A minibinder for the last strand of porin-like protein NicP

A tyrosine sits amid the leucines and isoleucines of the last strand in this target, the porin-like protein NicP from Pseudomonadaceae. The starting design, a 63-residue minibinder, lays its own strand alongside that one and brings two helices against the side chains. Every structure and binding outcome here comes from computation, and none from measurement.

Target: MQIQKFGRAGECTWQARYSYDFAKVGVPALTAGLVYLRGDNIDTVGANGRENGSGRSEWERDFIVGYVVPDGPLKNLGFMWKNAAWRNDIPGQRDQDENRLILSYSIPLL

Starting binder: EETVNITITLPFNFGDDDDDDEEKLKKPAAAVGAIVDAILNAPEGGEEAVEAIQSVADSIESS

The predicted pose of the binder on its target:
């Protein structure tokens, strides 16, 4: 879960995950993943202390794509793209999208 | 066999209606170019390479 924790009071949450390593189809060092989370049974209260939402829900879809350069002068340079979309019908909350680019590099000290 | 791992996390988002998506990609694209250049021009291995590349990574995250 990239954007939201799915831990609201009373919330019932489930998730599904899938990942694939493209080395099996001839693209070594490439991986992709998908995570889906859905939470239901969310009740909310407004600033006046009165209930302003009942039985509300949220869901999030996360894509994770990773690539690590396997050979050459850039060997071990890694790229990871994480893309998330969070949607909800919770009063006072806005839908959100988020992207992250994560770069990594490993250097031996010997 | 000790290694140093250098990691940079760059948040970016495409705008809604009136933002240019190419403008929002300029910073992550520049970061990739800077790291690639730092790797290709770094001293051969060891602590000198770590210092050179980490300095570029720090500069990217601080801008």
């Amino acid at each position: 879960m990239q954007i939201q924790k799915f831990g609201r009071a009373g919330e019932c949450t489930w998730q599904a995950r899938y990942s694939y390593d493209f080395a099996k189809v001839g693209v070594p060092a490439l991986t992709a993943g998908l995570v889906y989370l859905r939470g239901d049974n969310i009740d909310t209260v407004g600033a006046n202390g009165r209930e302003n939402g009942s039985g509300r829900s949220e869901w999030e879809r996360d894509f994770i794509v990773g690539y690590v350069v396997p050979d050459g002068p850039l060997k071990n340079l890694g790229f990871m793209w994480k893309n998330a979309a969070w949607r909800n019908d919770i009063p006072g909350q806005r839908d959100q999208d988020e992207n992250r680019l994560i770069l990594s590099y490993s250097i031996p000290l010997l | 066999e000790e290694t140093v791992n250098i990691t940079i996390t760059l948040p970016f988002n495409f705008g809604d209606d009136d933002d240019d998506d190419e403008e929002k990609l300029k910073k992550p694209a520049a970061a990739v170019g800077a790291i690639v250049d730092a790797i290709l021009n770094a001293p051969e291995g060891g602590e000198e390479a770590v210092e050179a590349i980490q300095s570029v990574a720090d500069s990217i995250e601080s801008s």

The binder strand pairs backbone to backbone with target N99 through L109. Helix 1 covers a hydrophobic patch that includes target L74, L77 and L103, and helix 2 meets target Y105 and I107. Swaps are always in the binder, and every residue numbered above 63 is the target's. Each mutant is built on and compared with the parent sequence, meaning the best design so far.

Mutant 1. E2P+I8V changes two residues whose backbones hydrogen-bond to target L109 and L103, respectively. The binder with these swaps is a stronger predicted hit than the start and becomes the parent sequence. Both bonds persist, P2 adds contact with target L110, and binder I35 settles against L103. Proline may help by stiffening the strand's approach, though the swaps are not separated here.

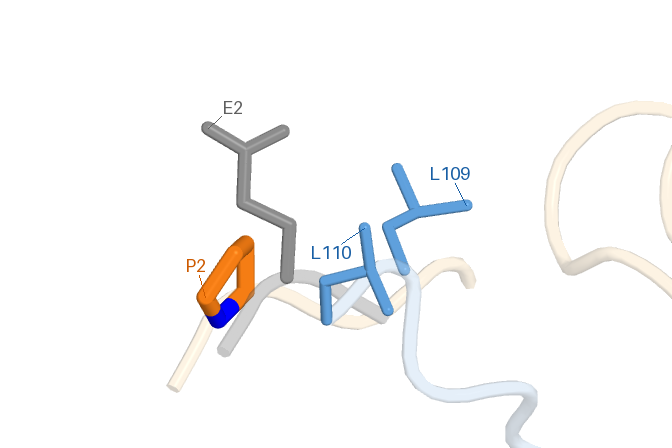
E2P beside target L109 and L110, with the old side chain gray, the new one orange and target residues blue. These views use one predicted model apiece and draw its polar contacts as dashes; the description keeps to bonds found in a majority of the models.

Mutant 2. In V4L+P28Q+V36E, the outgoing V4 pairs with target I107 and rests on L109, P28 grazes L101, and V36 lies against L74. With these swaps, the binder is predicted to grip far worse, and they are dropped. No reliable bound structure emerges. A charge beside hydrophobic L74 is one plausible cause.

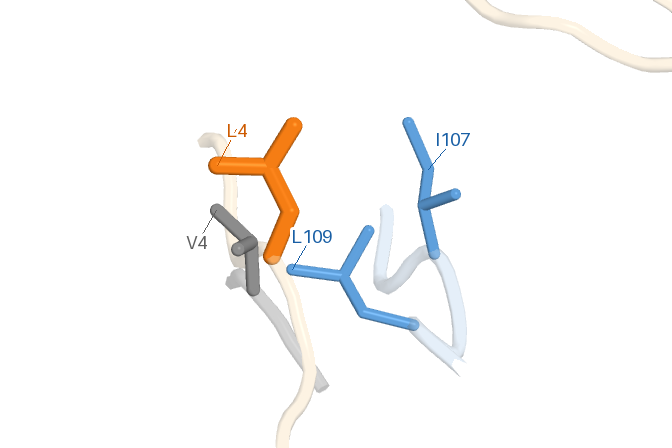
V4L with target I107 and L109.

Mutant 3. V8I+E61S restores the isoleucine paired with target L103 and replaces a glutamate that has no lasting target contact. On evaluation, this binder is predicted to bind about as strongly as the parent sequence, which stays. Binder G46 gains a backbone bond to target P108 and I53 reaches I107, while I35 leaves L103. The tolerated reversal hints that E2P mattered more in mutant 1.

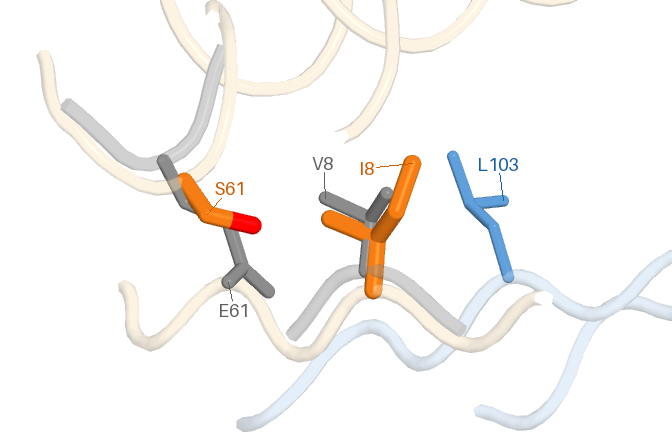
V8I+E61S, shown with target L103.

Mutant 4. V4A+G46P+A49R shrinks the valine resting on target L109 and changes two helix 2 residues that only brush the target around I107. Against the parent sequence, its predicted binding is judged better, and all three swaps carry forward. A4 keeps the valine's contacts, P46 leans on L109, and R49 hydrogen-bonds to Y105, although binder T3 eases off I107 and P108. Closer engagement of helix 2 may explain the gain.

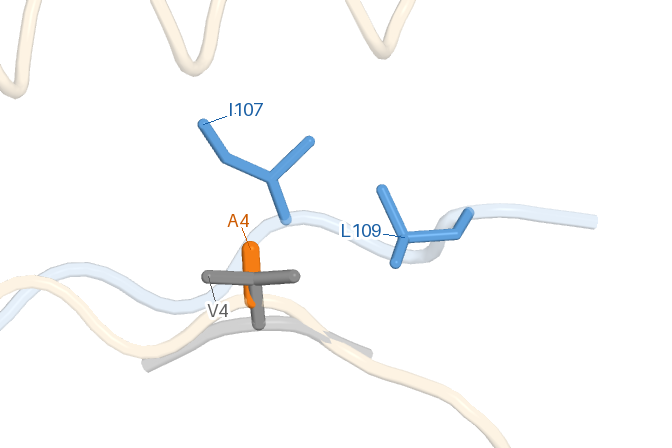
V4A with target I107 and L109.

Mutant 5. In T3E+T9V+A52Y, T3 skims target I107 through L109, T9 lies on I102, and A52 has no consistent partner. The predicted effect on binding is neutral, so the parent sequence stands. V9 still covers I102, as suits a side chain shaped like threonine, and the other two positions remain peripheral.

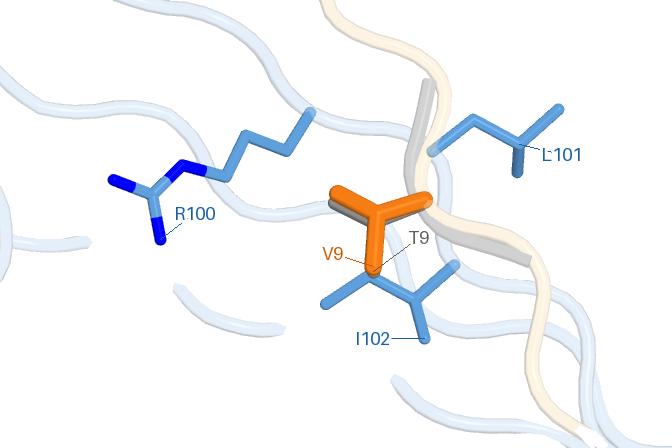
T9V with target R100, L101 and I102.

Mutant 6. P11T+P28L+V32Y+R49Y replaces two prolines at the fringe of the interface, the valine against target F79 and L103, and the arginine bonded to Y105. What this mutant does to predicted binding is reduce it sharply, and it is discarded. Its placement on the target is uncertain. Tyrosine may be too bulky at position 32, but any of the swaps could contribute.

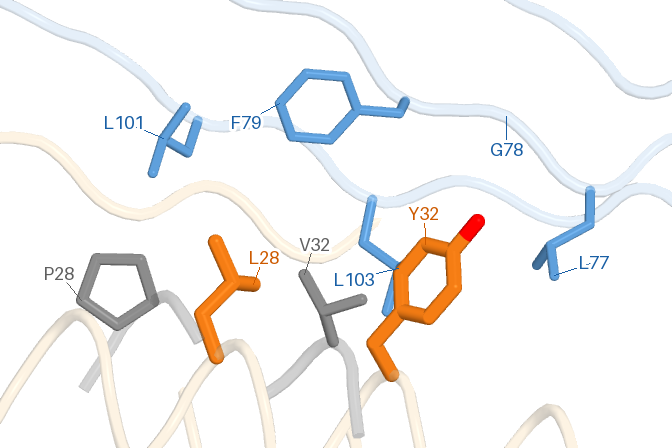
V32Y+P28L near target L77, F79, L101 and L103.

Mutant 7. A4F+L10V+A31Y alters A4, which touches target L109, L10, which both pairs with and rests on L101, and A31, which grazes L103. The binder with these swaps is a weaker predicted hit than the parent sequence and is set aside. F4 and Y31 keep similar contacts, while V10 holds the backbone bond but loses the packing against L101. That loss may outweigh new contacts from binder T3 to I107 and T9 to R100.

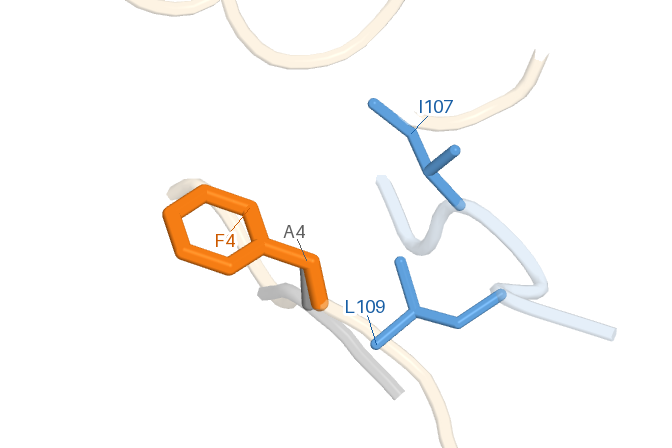
A4F with target I107 and L109.

Mutant 8. T3E+T9V+A31G revisits T3 near target P108 and T9 on I102, and trims A31 at the edge of L103. With these swaps, the modelled grip is about the same, and the parent sequence is kept. V9 touches both R100 and I102, while binder F12 lets go of R100, perhaps an even trade.

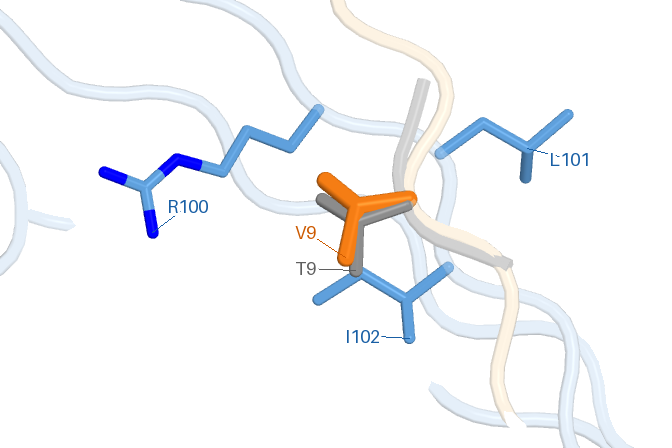
T9V alongside target R100, L101 and I102.

Mutant 9. In E1G+T9V+N13T+P28V, E1 has no stable partner, T9 lies on target I102, N13 hydrogen-bonds to the N99 backbone, and P28 brushes L101. Once evaluated, this binder is predicted to bind more strongly than the parent sequence and replaces it. T13 now bonds to the D97 backbone and binder F12 loses R100, while the other swapped positions keep their roles. These contacts do not single out a cause.

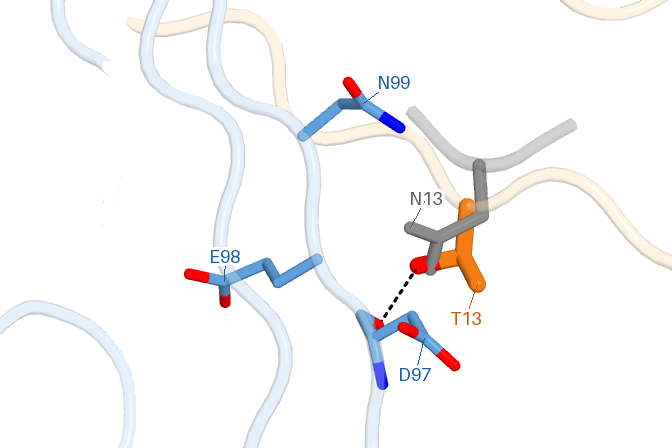
N13T with target D97, E98 and N99.

Mutant 10. T13N+V36I reverts the threonine bonded to target D97 and enlarges the valine on L74. Its predicted binding is judged equivalent to that of the parent sequence, which remains. N13 returns to the N99 backbone and touches E98, and I36 stays on L74. This suggests that threonine at position 13 does not by itself account for mutant 9.

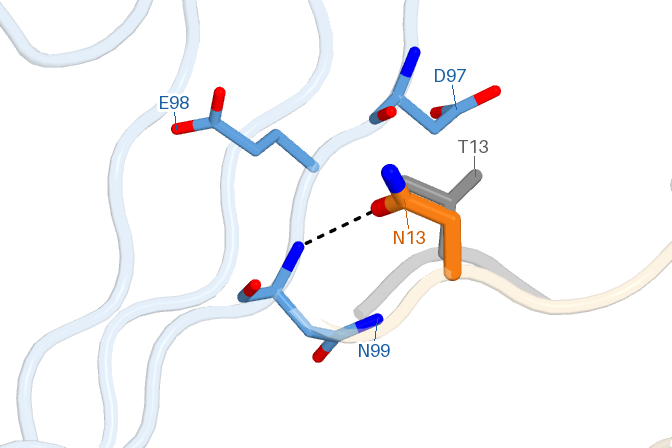
T13N with target D97, E98 and N99.

Mutant 11. A4P+L10M+F14A+L40M changes the strand residues paired with target I107 and L101, a phenylalanine skimming N99, and a leucine on P73 and L74. The computed effect on binding is strongly negative, and nothing is kept. The swapped positions retain their contacts and M10 adds L103, but binder P2 loses its hold on L109 and L110. Proline lacks a backbone NH, so at position 4 it may disturb the neighbouring pairing.

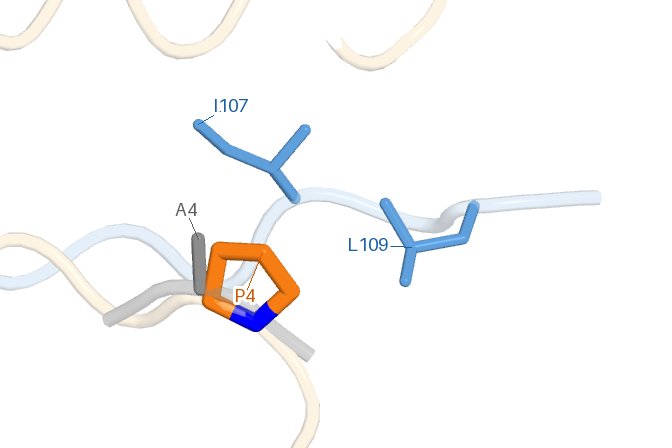
A4P with target I107 and L109.

Mutant 12. A4E+V9W+L10M+T13S replaces side chains that meet target L109, I102, L101 and D97, in that order. What this mutant does to modelled binding is greatly reduce it, so the parent sequence holds. S13 loses the D97 bond, yet strand pairing survives and M10 again reaches L103. The contacts do not explain so large a drop, though glutamate may sit poorly beside L109.

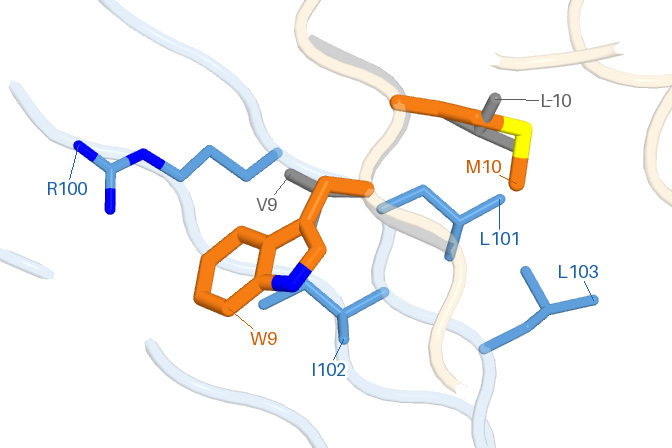
L10M+V9W with target R100 through L103.

Mutant 13. In I6L+V9M+F12R+I53K, I6 pairs with target Y105, V9 covers I102, F12 pairs with and leans on N99, and I53 rests against Y105. The binder with these swaps is a far weaker predicted hit and is dropped. It finds no dependable bound position. Putting charges in place of two hydrophobic interface residues is a likely reason.

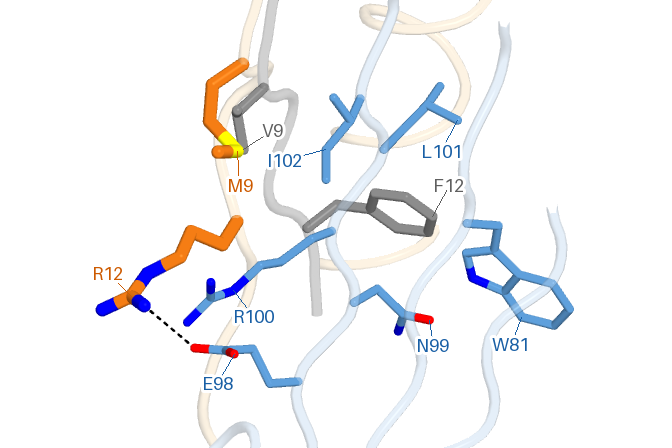
F12R+V9M with target W81 and E98 through I102.

Mutant 14. G33A+V50A changes a glycine without a regular target contact and a valine lying on target I107. With these swaps, the binder is expected to grip about as well as the parent sequence, which continues. A50 only grazes I107, so that contact appears dispensable here.

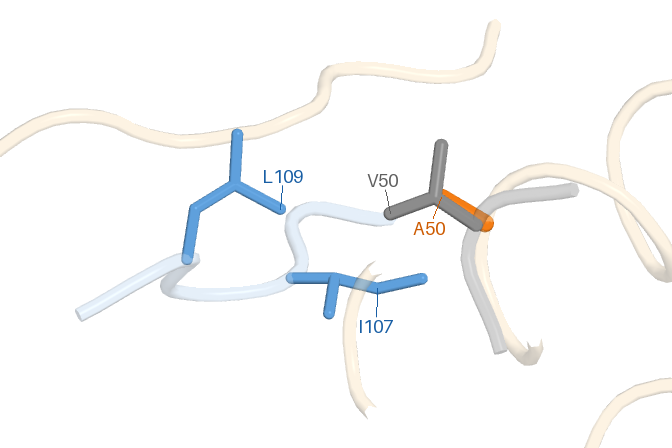
V50A with target I107 and L109.

Mutant 15. L10I+F12H+R49F alters the residues facing target L101, N99 and Y105, respectively. Evaluation predicts that this binder binds far more weakly than the parent sequence, and it goes no further. The complex is too uncertain to read contacts from. A differently branched residue at 10 and a more polar ring at 12 may fit poorly, and losing R49 could also matter.

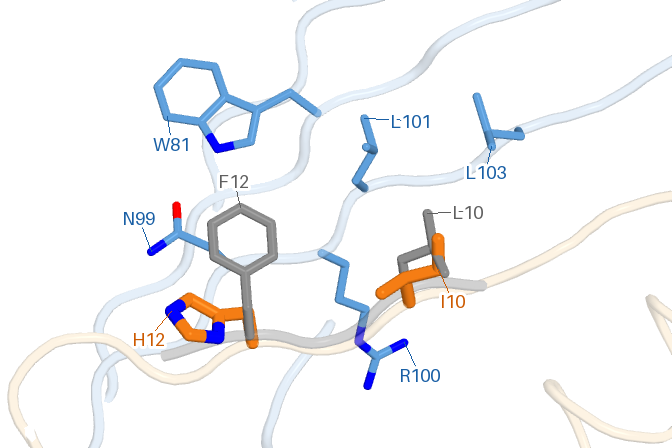
F12H+L10I near target W81, N99, L101 and L103.

Mutant 16. In T7L+F12N+V36M, T7 lightly touches target I102 through S104, F12 sits on N99, and V36 meets L74. Against the parent sequence, predicted binding is judged far worse, and the swaps are discarded. L7 gains contact with S104 and M36 stays on L74, while N12 keeps only the backbone bond to N99. Loss of the phenyl ring is a reasonable suspect, consistent with mutants 13 and 15, though it is not tested alone.

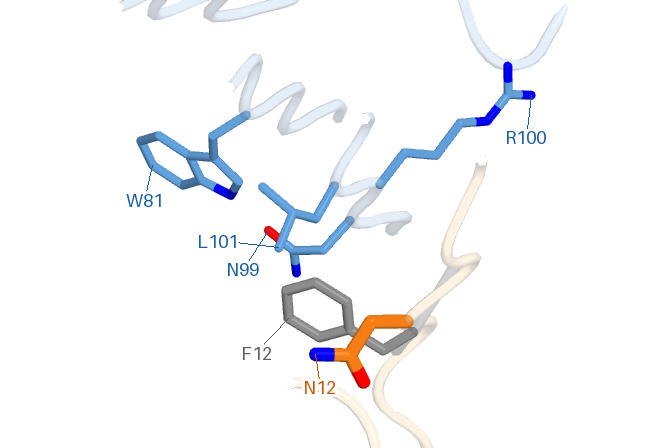
F12N with target W81, N99, R100 and L101.

Mutant 17. T13R+I39Y replaces the threonine bonded to target D97 and the isoleucine nestled among L74, L77 and Y105. The predicted effect on binding is neutral, and neither swap is adopted. R13 forms a salt bridge with E98 and a hydrogen bond to Q96, while Y39 keeps the old contacts and bonds to the K75 backbone. Losses may offset these gains: binder N5 and R49 give up their hydrogen bonds to S106 and Y105, and P2 leaves L110.

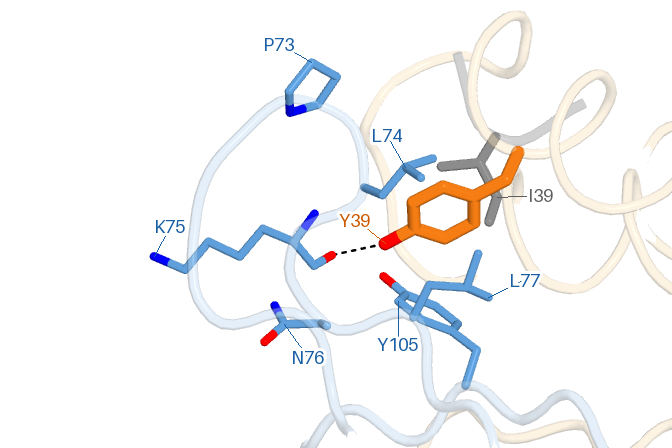
I39Y with target L74, K75, L77 and Y105.

The best design overall is mutant 9, which carries E1G+E2P+V4A+I8V+T9V+N13T+P28V+G46P+A49R, accumulated through mutants 1, 4 and 9. It is predicted to bind far better than the start, and its interface is modelled with confidence.

Final binder: GPTANITVVLPFTFGDDDDDDEEKLKKVAAAVGAIVDAILNAPEGPEERVEAIQSVADSIESS

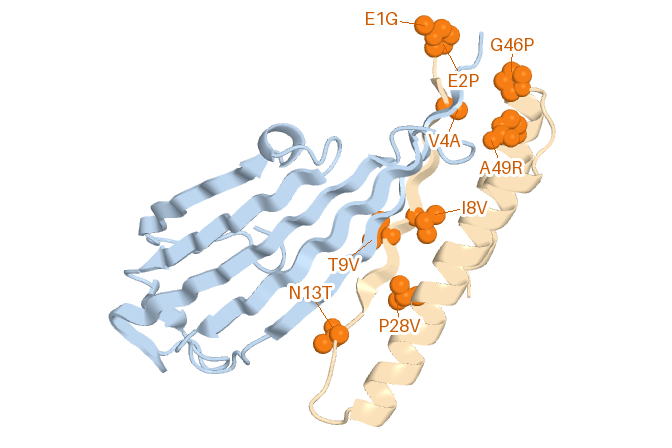
The whole final complex, with the target pale blue, the binder pale orange and side chains that differ from the start as orange spheres.

The predictions favor a binder whose positions 2, 4, 6, 8, 10 and 12 pair through the backbone with target L109, I107, Y105, L103, L101 and N99. Along that run they favor proline at 2, a small alanine at 4, isoleucine at 6, valine or isoleucine at 8, leucine at 10 and phenylalanine at 12. On helix 1, hydrophobic side chains at 32, 35, 36, 39 and 40 cover the patch around target L74 and L103. On helix 2, the favored design sets proline 46 against target L109, with arginine 49 and isoleucine 53 at Y105. Binder positions 3, 9, 13, 39 and 50 tolerate some variation, and extra polar contacts do not necessarily improve predicted binding.

Because the swaps come in groups, the warnings are inferences. The predictions argue against replacing binder L10 or F12, putting proline, bulk or charge at 4, placing large aromatics at 32 or 49, and introducing charge at 36 or 53, where the binder meets the target's hydrophobic face.